The target is a ferredoxin from Streptomyces, one of a family of small iron-sulfur proteins that carry electrons. The site spans helices, strands and loops, and mixes acidic side chains with exposed nonpolar ones.

Target sequence: MPYVITQACLDVMDKSCMEECPADCIYEGDRMLYIQPDECVECGRCEPVCPQISIFHHEDLPAEAEQSQRVNAEFFTLEIAGAEPLGSPGGARKVGRVGRDHPEVGA

The binder is a nanobody, which starts as: QWQLVESGGGLVQAGGSLRLSCTASGFTGIINRMGWYRQTAGNEREWVAFISYKGRTNYADSVKGRFTISRDNAKNTVYLQMNSLKPEDTAVYYCAAAQRTGYRAKKYWGQGTPVTVSS

The predicted pose of the binder on its target:
Amino acid sequence: MPYVITQACLDVMDKSCMEECPADCIYEGDRMLYIQPDECVECGRCEPVCPQISIFHHEDLPAEAEQSQRVNAEFFTLEIAGAEPLGSPGGARKVGRVGRDHPEVGA
Amino acid sequence: QWQLVESGGGLVQAGGSLRLSCTASGFTGIINRMGWYRQTAGNEREWVAFISYKGRTNYADSVKGRFTISRDNAKNTVYLQMNSLKPEDTAVYYCAAAQRTGYRAKKYWGQGTPVTVSS
Repeated sequence: MPYVITQACLDVMDKSCMEECPADCIYEGDRMLYIQPDECVECGRCEPVCPQISIFHHEDLPAEAEQSQRVNAEFFTLEIAGAEPLGSPGGARKVGRVGRDHPEVGA
Repeated sequence: QWQLVESGGGLVQAGGSLRLSCTASGFTGIINRMGWYRQTAGNEREWVAFISYKGRTNYADSVKGRFTISRDNAKNTVYLQMNSLKPEDTAVYYCAAAQRTGYRAKKYWGQGTPVTVSS
């Protein structure tokens, strides 16, 4: 039941949301950030700090952005660019910059 | 031409209450989020609260339990009921609206309504 980062984040990656996240569940791809849906505690602290207004609770997602929920989740479950799925690492700081994106981002 | 018009600010003693309102006009379509920020001189605007079109609310820790946000979608109006006011709540309060255009949301600001809480 997580918060979701939409593609309004694409090529901006302000990262203020990462600083506010108490679960440390916002991960850095190459061109956008992704929220791990199983680690998110639904506190909402990330949403107001994003200057691009890219973050929504999944229940508030506009219809045209509904794919973003799947994209955020799949960032962690897909094998992307030959790399093992990230799964649920339990903290973005210990992972660092992942440096790749979900294949649908930017397509 | 869009407008956000705030009202309800003023001077109040600590422990008192005020109710802010903000009416949006000239927007085409729904306004996905409406809310309030506040600003003291020399500082960045601080988020206070917002409410989504579907009624989901969220509050800054500093106001949680004392402030209540609500909205009337038919009137495109958002309200902030501010109770148990403290001197540190003194600020200019800005109405904010966020509306989606394509893949991006855009934020719109009102002109601000001053609130002063005296001890």

All structures and binding effects here are computed, not measured, and may be mistaken.

At the start, the binder's CDR1 loop pairs R33 with target E47. In CDR2, F50 rests on target E47 and P48, while R56 forms salt bridges with target E59 and D60. CDR3 covers target I53, and framework residue D61 pairs with target R45. Every swap is in the binder, and each trial builds on the best design so far.

## Trial 1

Binder S52, in CDR2, lies against target D60 and hydrogen-bonds to it. Does S52Y impair binding?

Yes, predicted binding is impaired, and the starting design stays. The variant has no reliable bound position, so its contacts are unknown. Tyrosine may be too bulky for the space serine occupies.

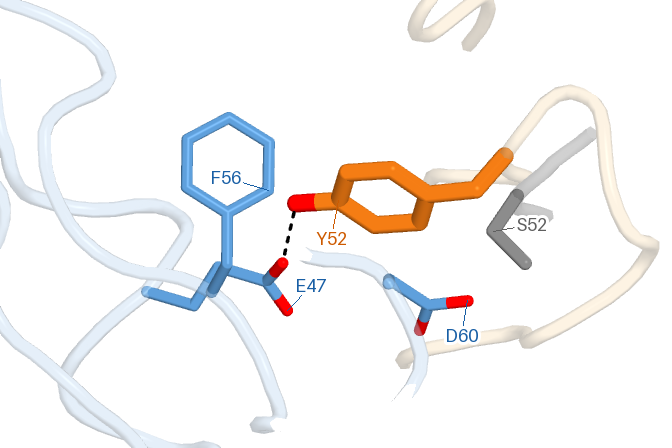
S52Y near target E47, F56 and D60, with the old side chain gray, the new one orange and target residues blue. The close-ups each come from a single predicted structure, whose polar contacts are dashed; the discussion ignores those that don't recur across predictions.

## Trial 2

Binder R33 makes a salt bridge with target E47, Y103 grazes target A8, E64 and Q67, and K106 grazes target I53. Which binds more strongly, R33G+Y103L+K106S or the starting design?

The variant is predicted to be stronger and is carried forward. G33 makes no lasting contact, while L103 and S106 skim target Q52 and I53, respectively. The nanobody shifts, bringing N32 onto target I53, K54 onto target D60 and R100 onto target A8, at the cost of hydrogen bonds from binder S52, K54 and N58. The new seating may explain the gain, but no single swap can be credited.

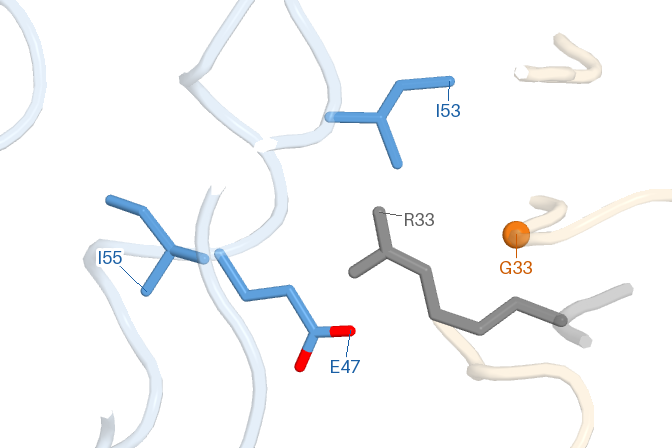
R33G with target E47, I53 and I55.

## Trial 3

Binder S52 now only brushes target E47 and D60. Weaker or stronger: the binder with S52R?

Far weaker in the prediction, with no dependable placement on the target. Nearby acids might seem to invite arginine, but its length probably outweighs any attraction.

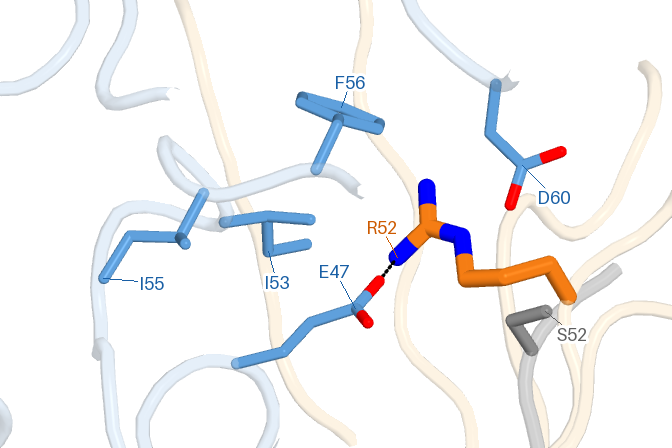
S52R with target E47, I53, I55, F56 and D60.

## Trial 4

Binder K54, in CDR2, rests against target D60. How does K54Y stack up against the best design so far?

Ahead of it on predicted binding, so the swap is kept. Y54 also rests against target D60. Its ring may offer a broader, less flexible packing surface than lysine, suggesting that this contact needs no positive charge.

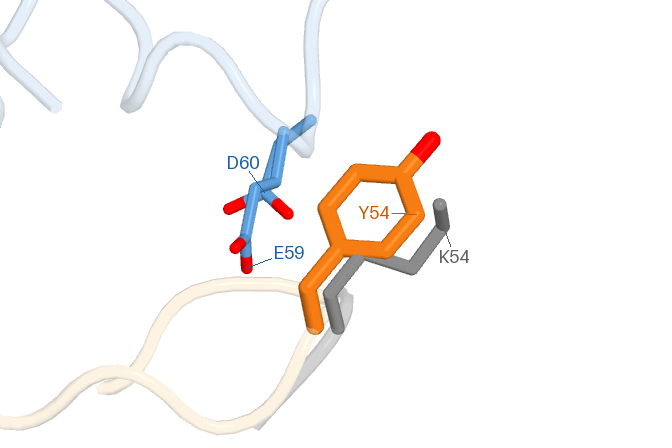
K54Y with target E59 and D60.

## Trial 5

With Y54 in place, binder S52 just grazes target E47. Does S52R impair binding in this setting?

Yes, predicted binding is severely impaired, and again no clear complex emerges. The changed neighbor apparently makes no more room for arginine.

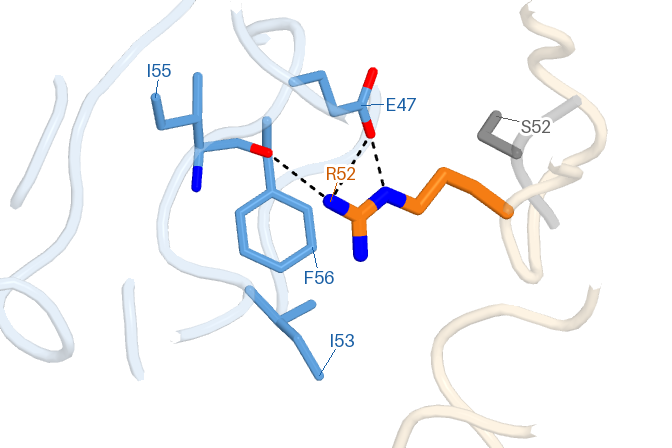
S52R with target E47, I53, I55 and F56.

## Trial 6

Binder T28 and I30 in CDR1, and R104 in CDR3, currently make no lasting target contact. Which binds more strongly, T28S+I30T+R104Y or the best design so far?

The best design so far, by a wide predicted margin. The new residues make no lasting contact either, so contacts do not explain the drop. Altered loop shape or lost positive charge near an acidic target could contribute.

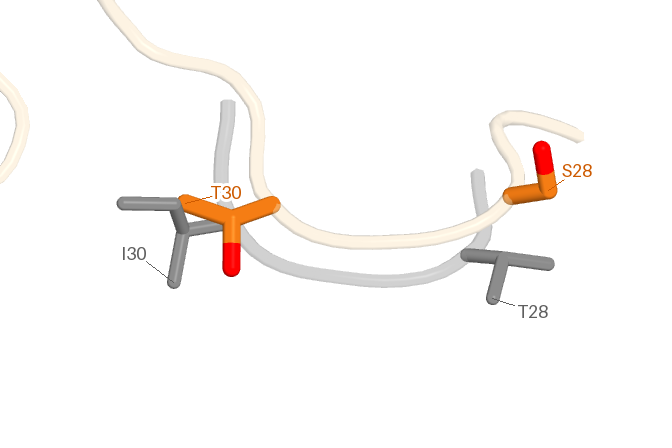
T28S and I30T, with no target residue near enough to draw.

## Trial 7

Binder R100, in CDR3, lies against target A8 and I53 and hydrogen-bonds to the backbone of target Q52. Weaker or stronger: the binder with R100H?

Much weaker, as modelled, and the variant cannot be placed with confidence. Histidine is shorter and mostly neutral, so it probably cannot match arginine's combination of packing and a far-reaching hydrogen bond.

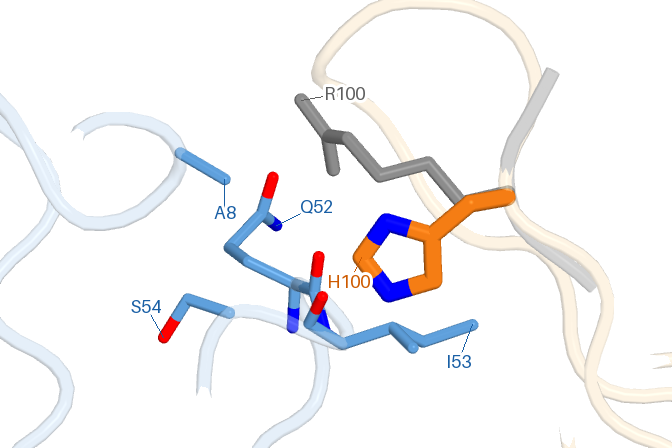
R100H laid onto the earlier design's pose, with target A8, Q52, I53 and S54.

## Trial 8

Binder F50 sits on target E47 and P48, A105 sits on target Q52 and I53, and K107 skims target P48. How does F50Y+A105H+K107W compare with the best design so far?

Far behind it on predicted binding. Y50 and H105 retain the packing and add hydrogen bonds to target E47 and Q52, respectively. W107 covers target P48, P51 and I53 and hydrogen-bonds to the backbone of target C50. Binder Y37, W47 and N58 gain contacts too.

However, binder N32 leaves target I53, and R100 loses its backbone hydrogen bond. Those losses may matter, but the contacts do not readily explain so large a drop.

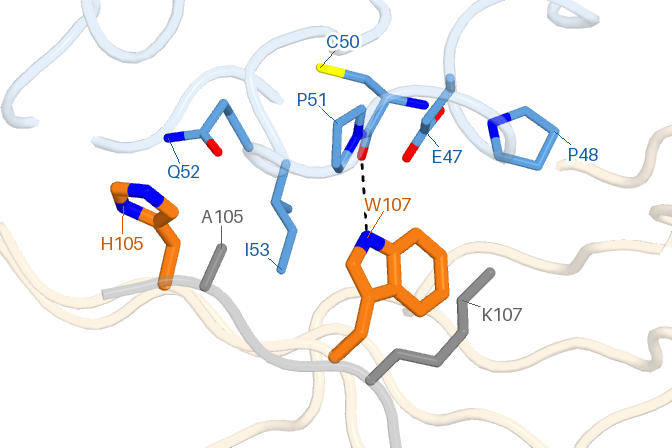
A105H and K107W with target E47, P48, C50, P51, Q52 and I53.

## Trial 9

Binder N58 touches target R45 and hydrogen-bonds to the backbone of target C43. F50 covers target E47 and P48, and R100 holds target A8, Q52 and I53. Does F50Y+N58W+R100V impair binding?

Yes, heavily, according to the prediction, which yields no trustworthy arrangement. Losing arginine's reach is a plausible cause, given trial 7, though the other swaps may contribute.

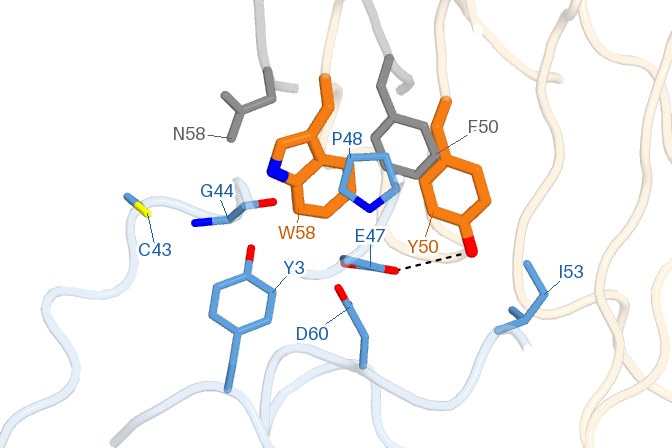
N58W and F50Y with target residues including C43, G44, E47 and P48.

## Trial 10

Binder F50 presses on target E47 and P48, which binder S52 and K107, respectively, only brush. Which binds more strongly, F50L+S52G+K107L or the best design so far?

The best design so far is predicted to bind much more strongly. The variant finds no convincing fit. Removing the aromatic ring and adding a flexible glycine might unsettle CDR2, but these effects cannot be separated from K107L.

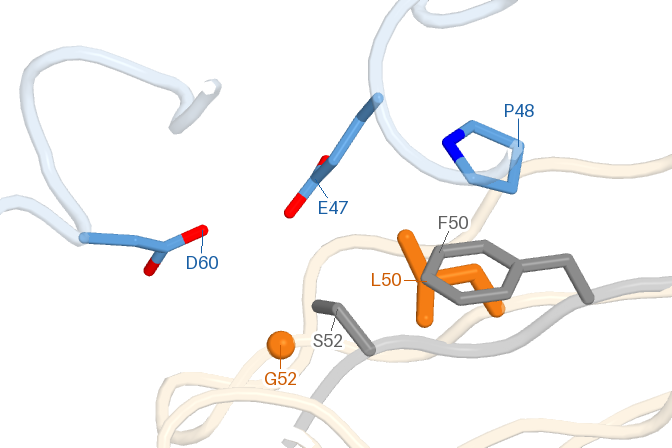
F50L and S52G with target E47, P48 and D60.

## Trial 11

Binder F50 meets target E47 and P48, Y54 meets target D60, and R100 meets target A8, Q52 and I53. Weaker or stronger: the binder with F50M+Y54R+R100V?

Far weaker by prediction, with no reliable complex to inspect. Disturbing several parts of the interface together probably costs more than an arginine near target D60 could recover.

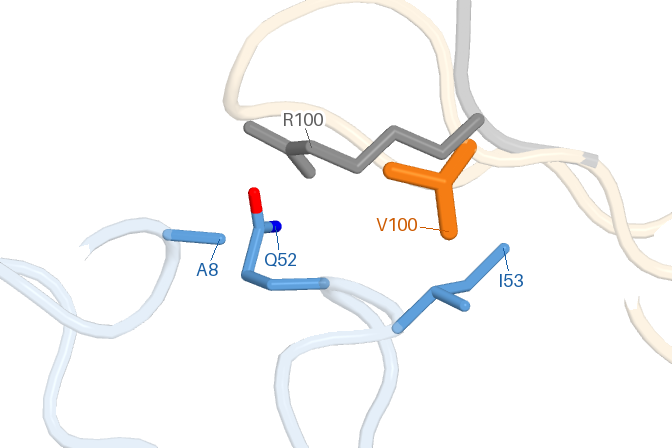
R100V laid onto the earlier design's pose, with target A8, Q52 and I53.

## Trial 12

Binder I30 in CDR1, G55 in CDR2 and T101 in CDR3 have no persistent target contact. How does I30T+G55Q+T101V stack up against the best design so far?

Ahead of it on computed binding, and all three swaps are carried forward. The replacements also lack persistent contacts, leaving the gain unexplained. They may influence loop shape, but their separate effects are unknown.

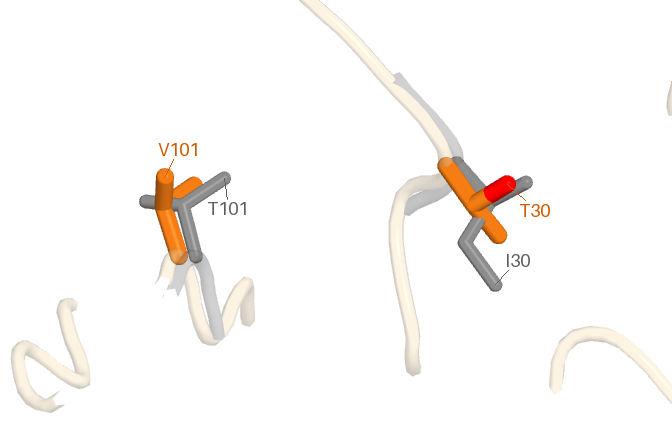
I30T and T101V, with no target residue near enough to draw.

## Trial 13

Binder Y54 leans on target D60, while T30 and V101 have no steady partner on the target. Does T30I+Y54K+V101T impair binding?

Yes, predicted binding falls sharply. K54 still touches target D60, and I30 and T101 gain no stable contact, but the nanobody shifts. These reversals undo trial 4 and part of trial 12, so the loss agrees with both. The retained Q55 appears insufficient to compensate.

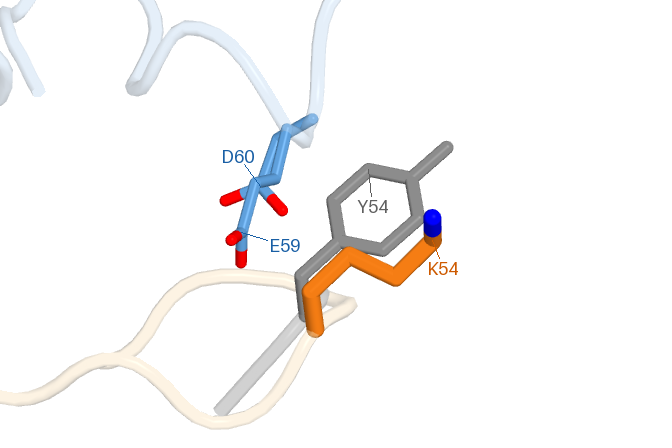
Y54K with target E59 and D60.

## Trial 14

Binder N58 contacts target C43 and R45, R100 contacts target A8, Q52 and I53, and K107 grazes target P48. Which binds more strongly, N58S+R100K+K107R or the best design so far?

The best design so far is expected to be stronger. S58 touches target G44 instead, and K100 keeps target Q52 and I53 but loses A8. R107 hydrogen-bonds to the backbone of target P48, and binder W47 meets target R45. Although each swap is conservative, the additions seem not to repay the losses.

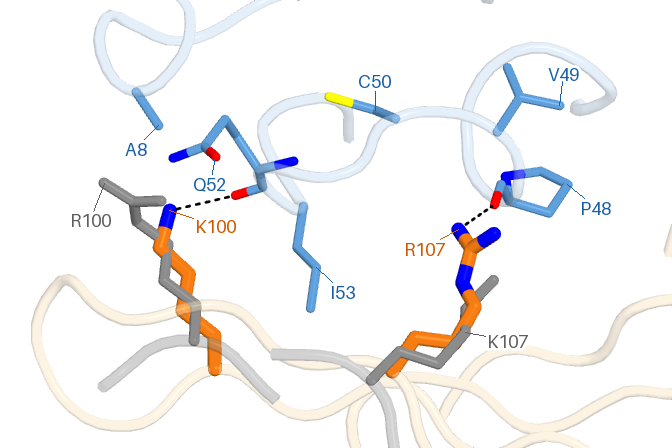
R100K and K107R with target residues including A8, P48, Q52 and I53.

## Trial 15

The ring of binder Y54 lies beside target D60. Weaker or stronger: the binder with Y54D?

Much weaker, as predicted. D54 still touches target D60, placing negative charges close together. Repulsion is the likely reason, perhaps compounded by the loss of the ring's packing surface.

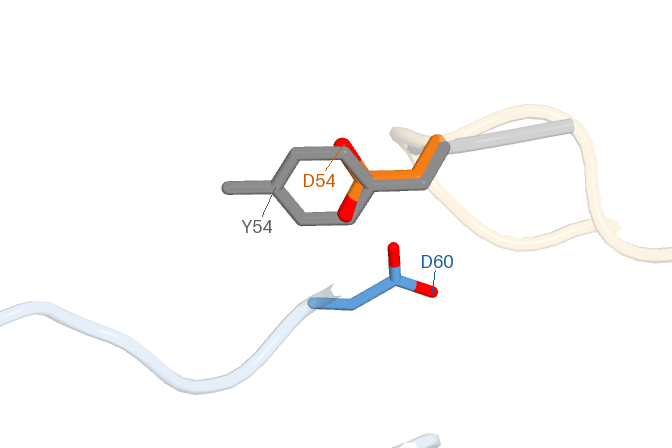
Y54D with target D60.

## Trial 16

Binder F50 covers target E47 and P48, Y54 touches target D60, and N58 engages target C43 and R45. How does F50M+Y54H+N58W compare with the best design so far?

Behind it on modelled binding. M50 keeps only target P48, while H54 stays on target D60. W58 spreads over target G44, E47 and P48 and hydrogen-bonds to the G44 backbone.

Elsewhere, binder R56 stops packing against target D60, D61 loses its salt bridge to target R45, and A98 leaves target I53. The added local packing may come at the expense of the wider fit.

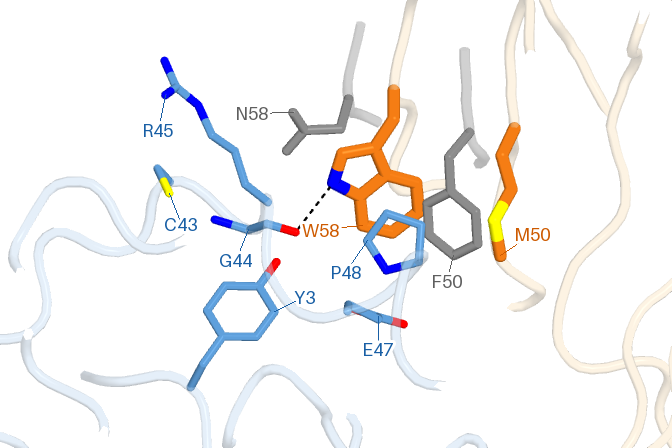
N58W and F50M with target Y3, C43, G44, R45, E47 and P48.

## Trial 17

Binder F50 spans target E47 and P48. Does F50S impair binding?

Yes, the predicted loss is large. S50 touches only target P48, and binder N58 trades target C43 and R45 for G44. A small polar side chain probably cannot replace a flat ring against proline and the carbon stem of glutamate. The ring may also help position N58.

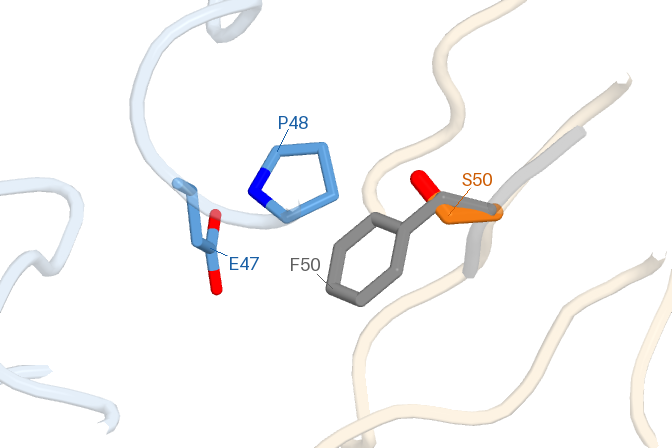
F50S with target E47 and P48.

## Trial 18

Binder R56 hydrogen-bonds to target H57, lies against target H57 and D60, and forms salt bridges with target E59 and D60. R100 holds target A8, Q52 and I53, and L103 skims target Q52. Which binds more strongly, R56S+R100F+L103V or the best design so far?

The best design so far, by a large computed margin. The variant has no well-defined placement. Removing both arginines probably weakens separate anchors and reduces attraction to the acidic target, though no swap is isolated here.

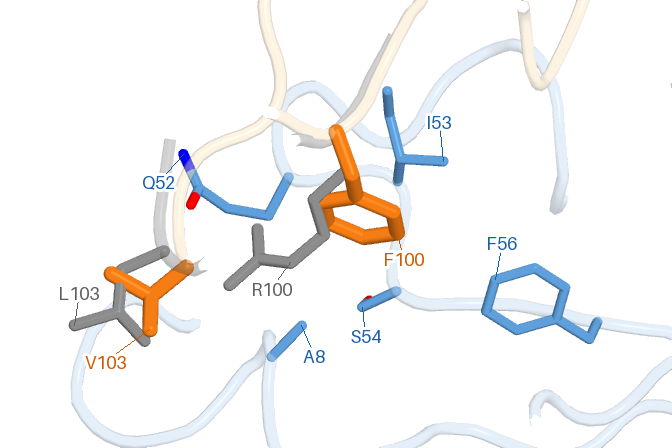
R100F and L103V laid onto the earlier design's pose, with target A8, Q52, I53, S54 and F56.

## Trial 19

Binder A98, in CDR3, sits against target I53. Weaker or stronger: the binder with A98M?

Neither: predicted binding is about the same, and A98 stays. M98 touches the same isoleucine, suggesting that a longer nonpolar side chain fits but adds little.

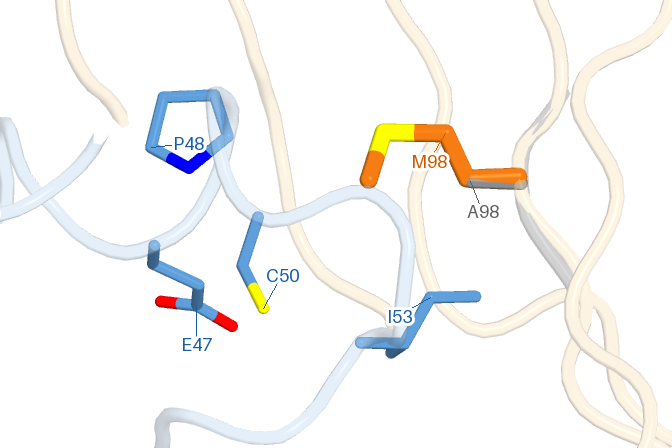
A98M with target E47, P48, C50 and I53.

## What the target asks of a binder

The overall best is the design from trial 12, carrying R33G+Y103L+K106S, K54Y and I30T+G55Q+T101V. It is predicted to bind far better than the start, with moderate confidence in its modelled interface.

Final sequence: QWQLVESGGGLVQAGGSLRLSCTASGFTGTINGMGWYRQTAGNEREWVAFISYYQRTNYADSVKGRFTISRDNAKNTVYLQMNSLKPEDTAVYYCAAAQRVGLRASKYWGQGTPVTVSS

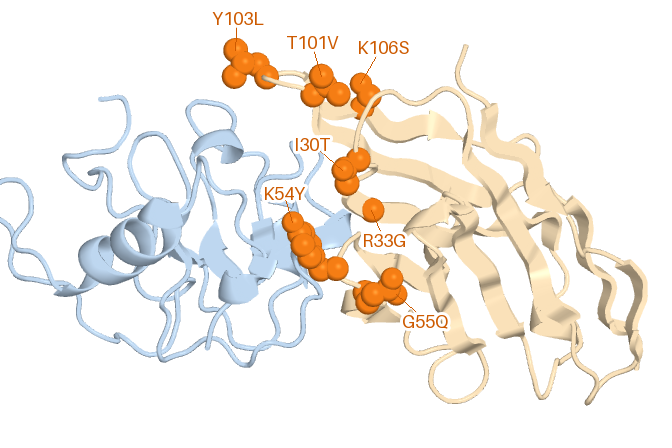
The final complex, with the target pale blue, the binder pale orange and side chains that differ from the start as orange spheres.

The predictions favor aromatic packing in the binder's CDR2: phenylalanine at 50 against target E47 and P48, and tyrosine at 54 against target D60. In CDR3 they favor arginine at 100, long enough to lie along target A8 and I53 while hydrogen-bonding to the Q52 backbone. Single swaps support each of these choices.

The modelled interface also uses binder R56 against target H57, E59 and D60, binder N58 against target C43 and R45, and an acidic binder D61 opposite target R45, though none is tested alone. Binder N32, A98 and A105 gather around target I53, and alanine is enough at 98. The remaining retained swaps are favored only as groups, with little direct contact.

The predictions argue against bulky side chains at binder position 52, a negative charge at 54, a small polar residue at 50 and shorter replacements at 100. They favor preserving the fit across the whole site over adding contacts that displace existing ones.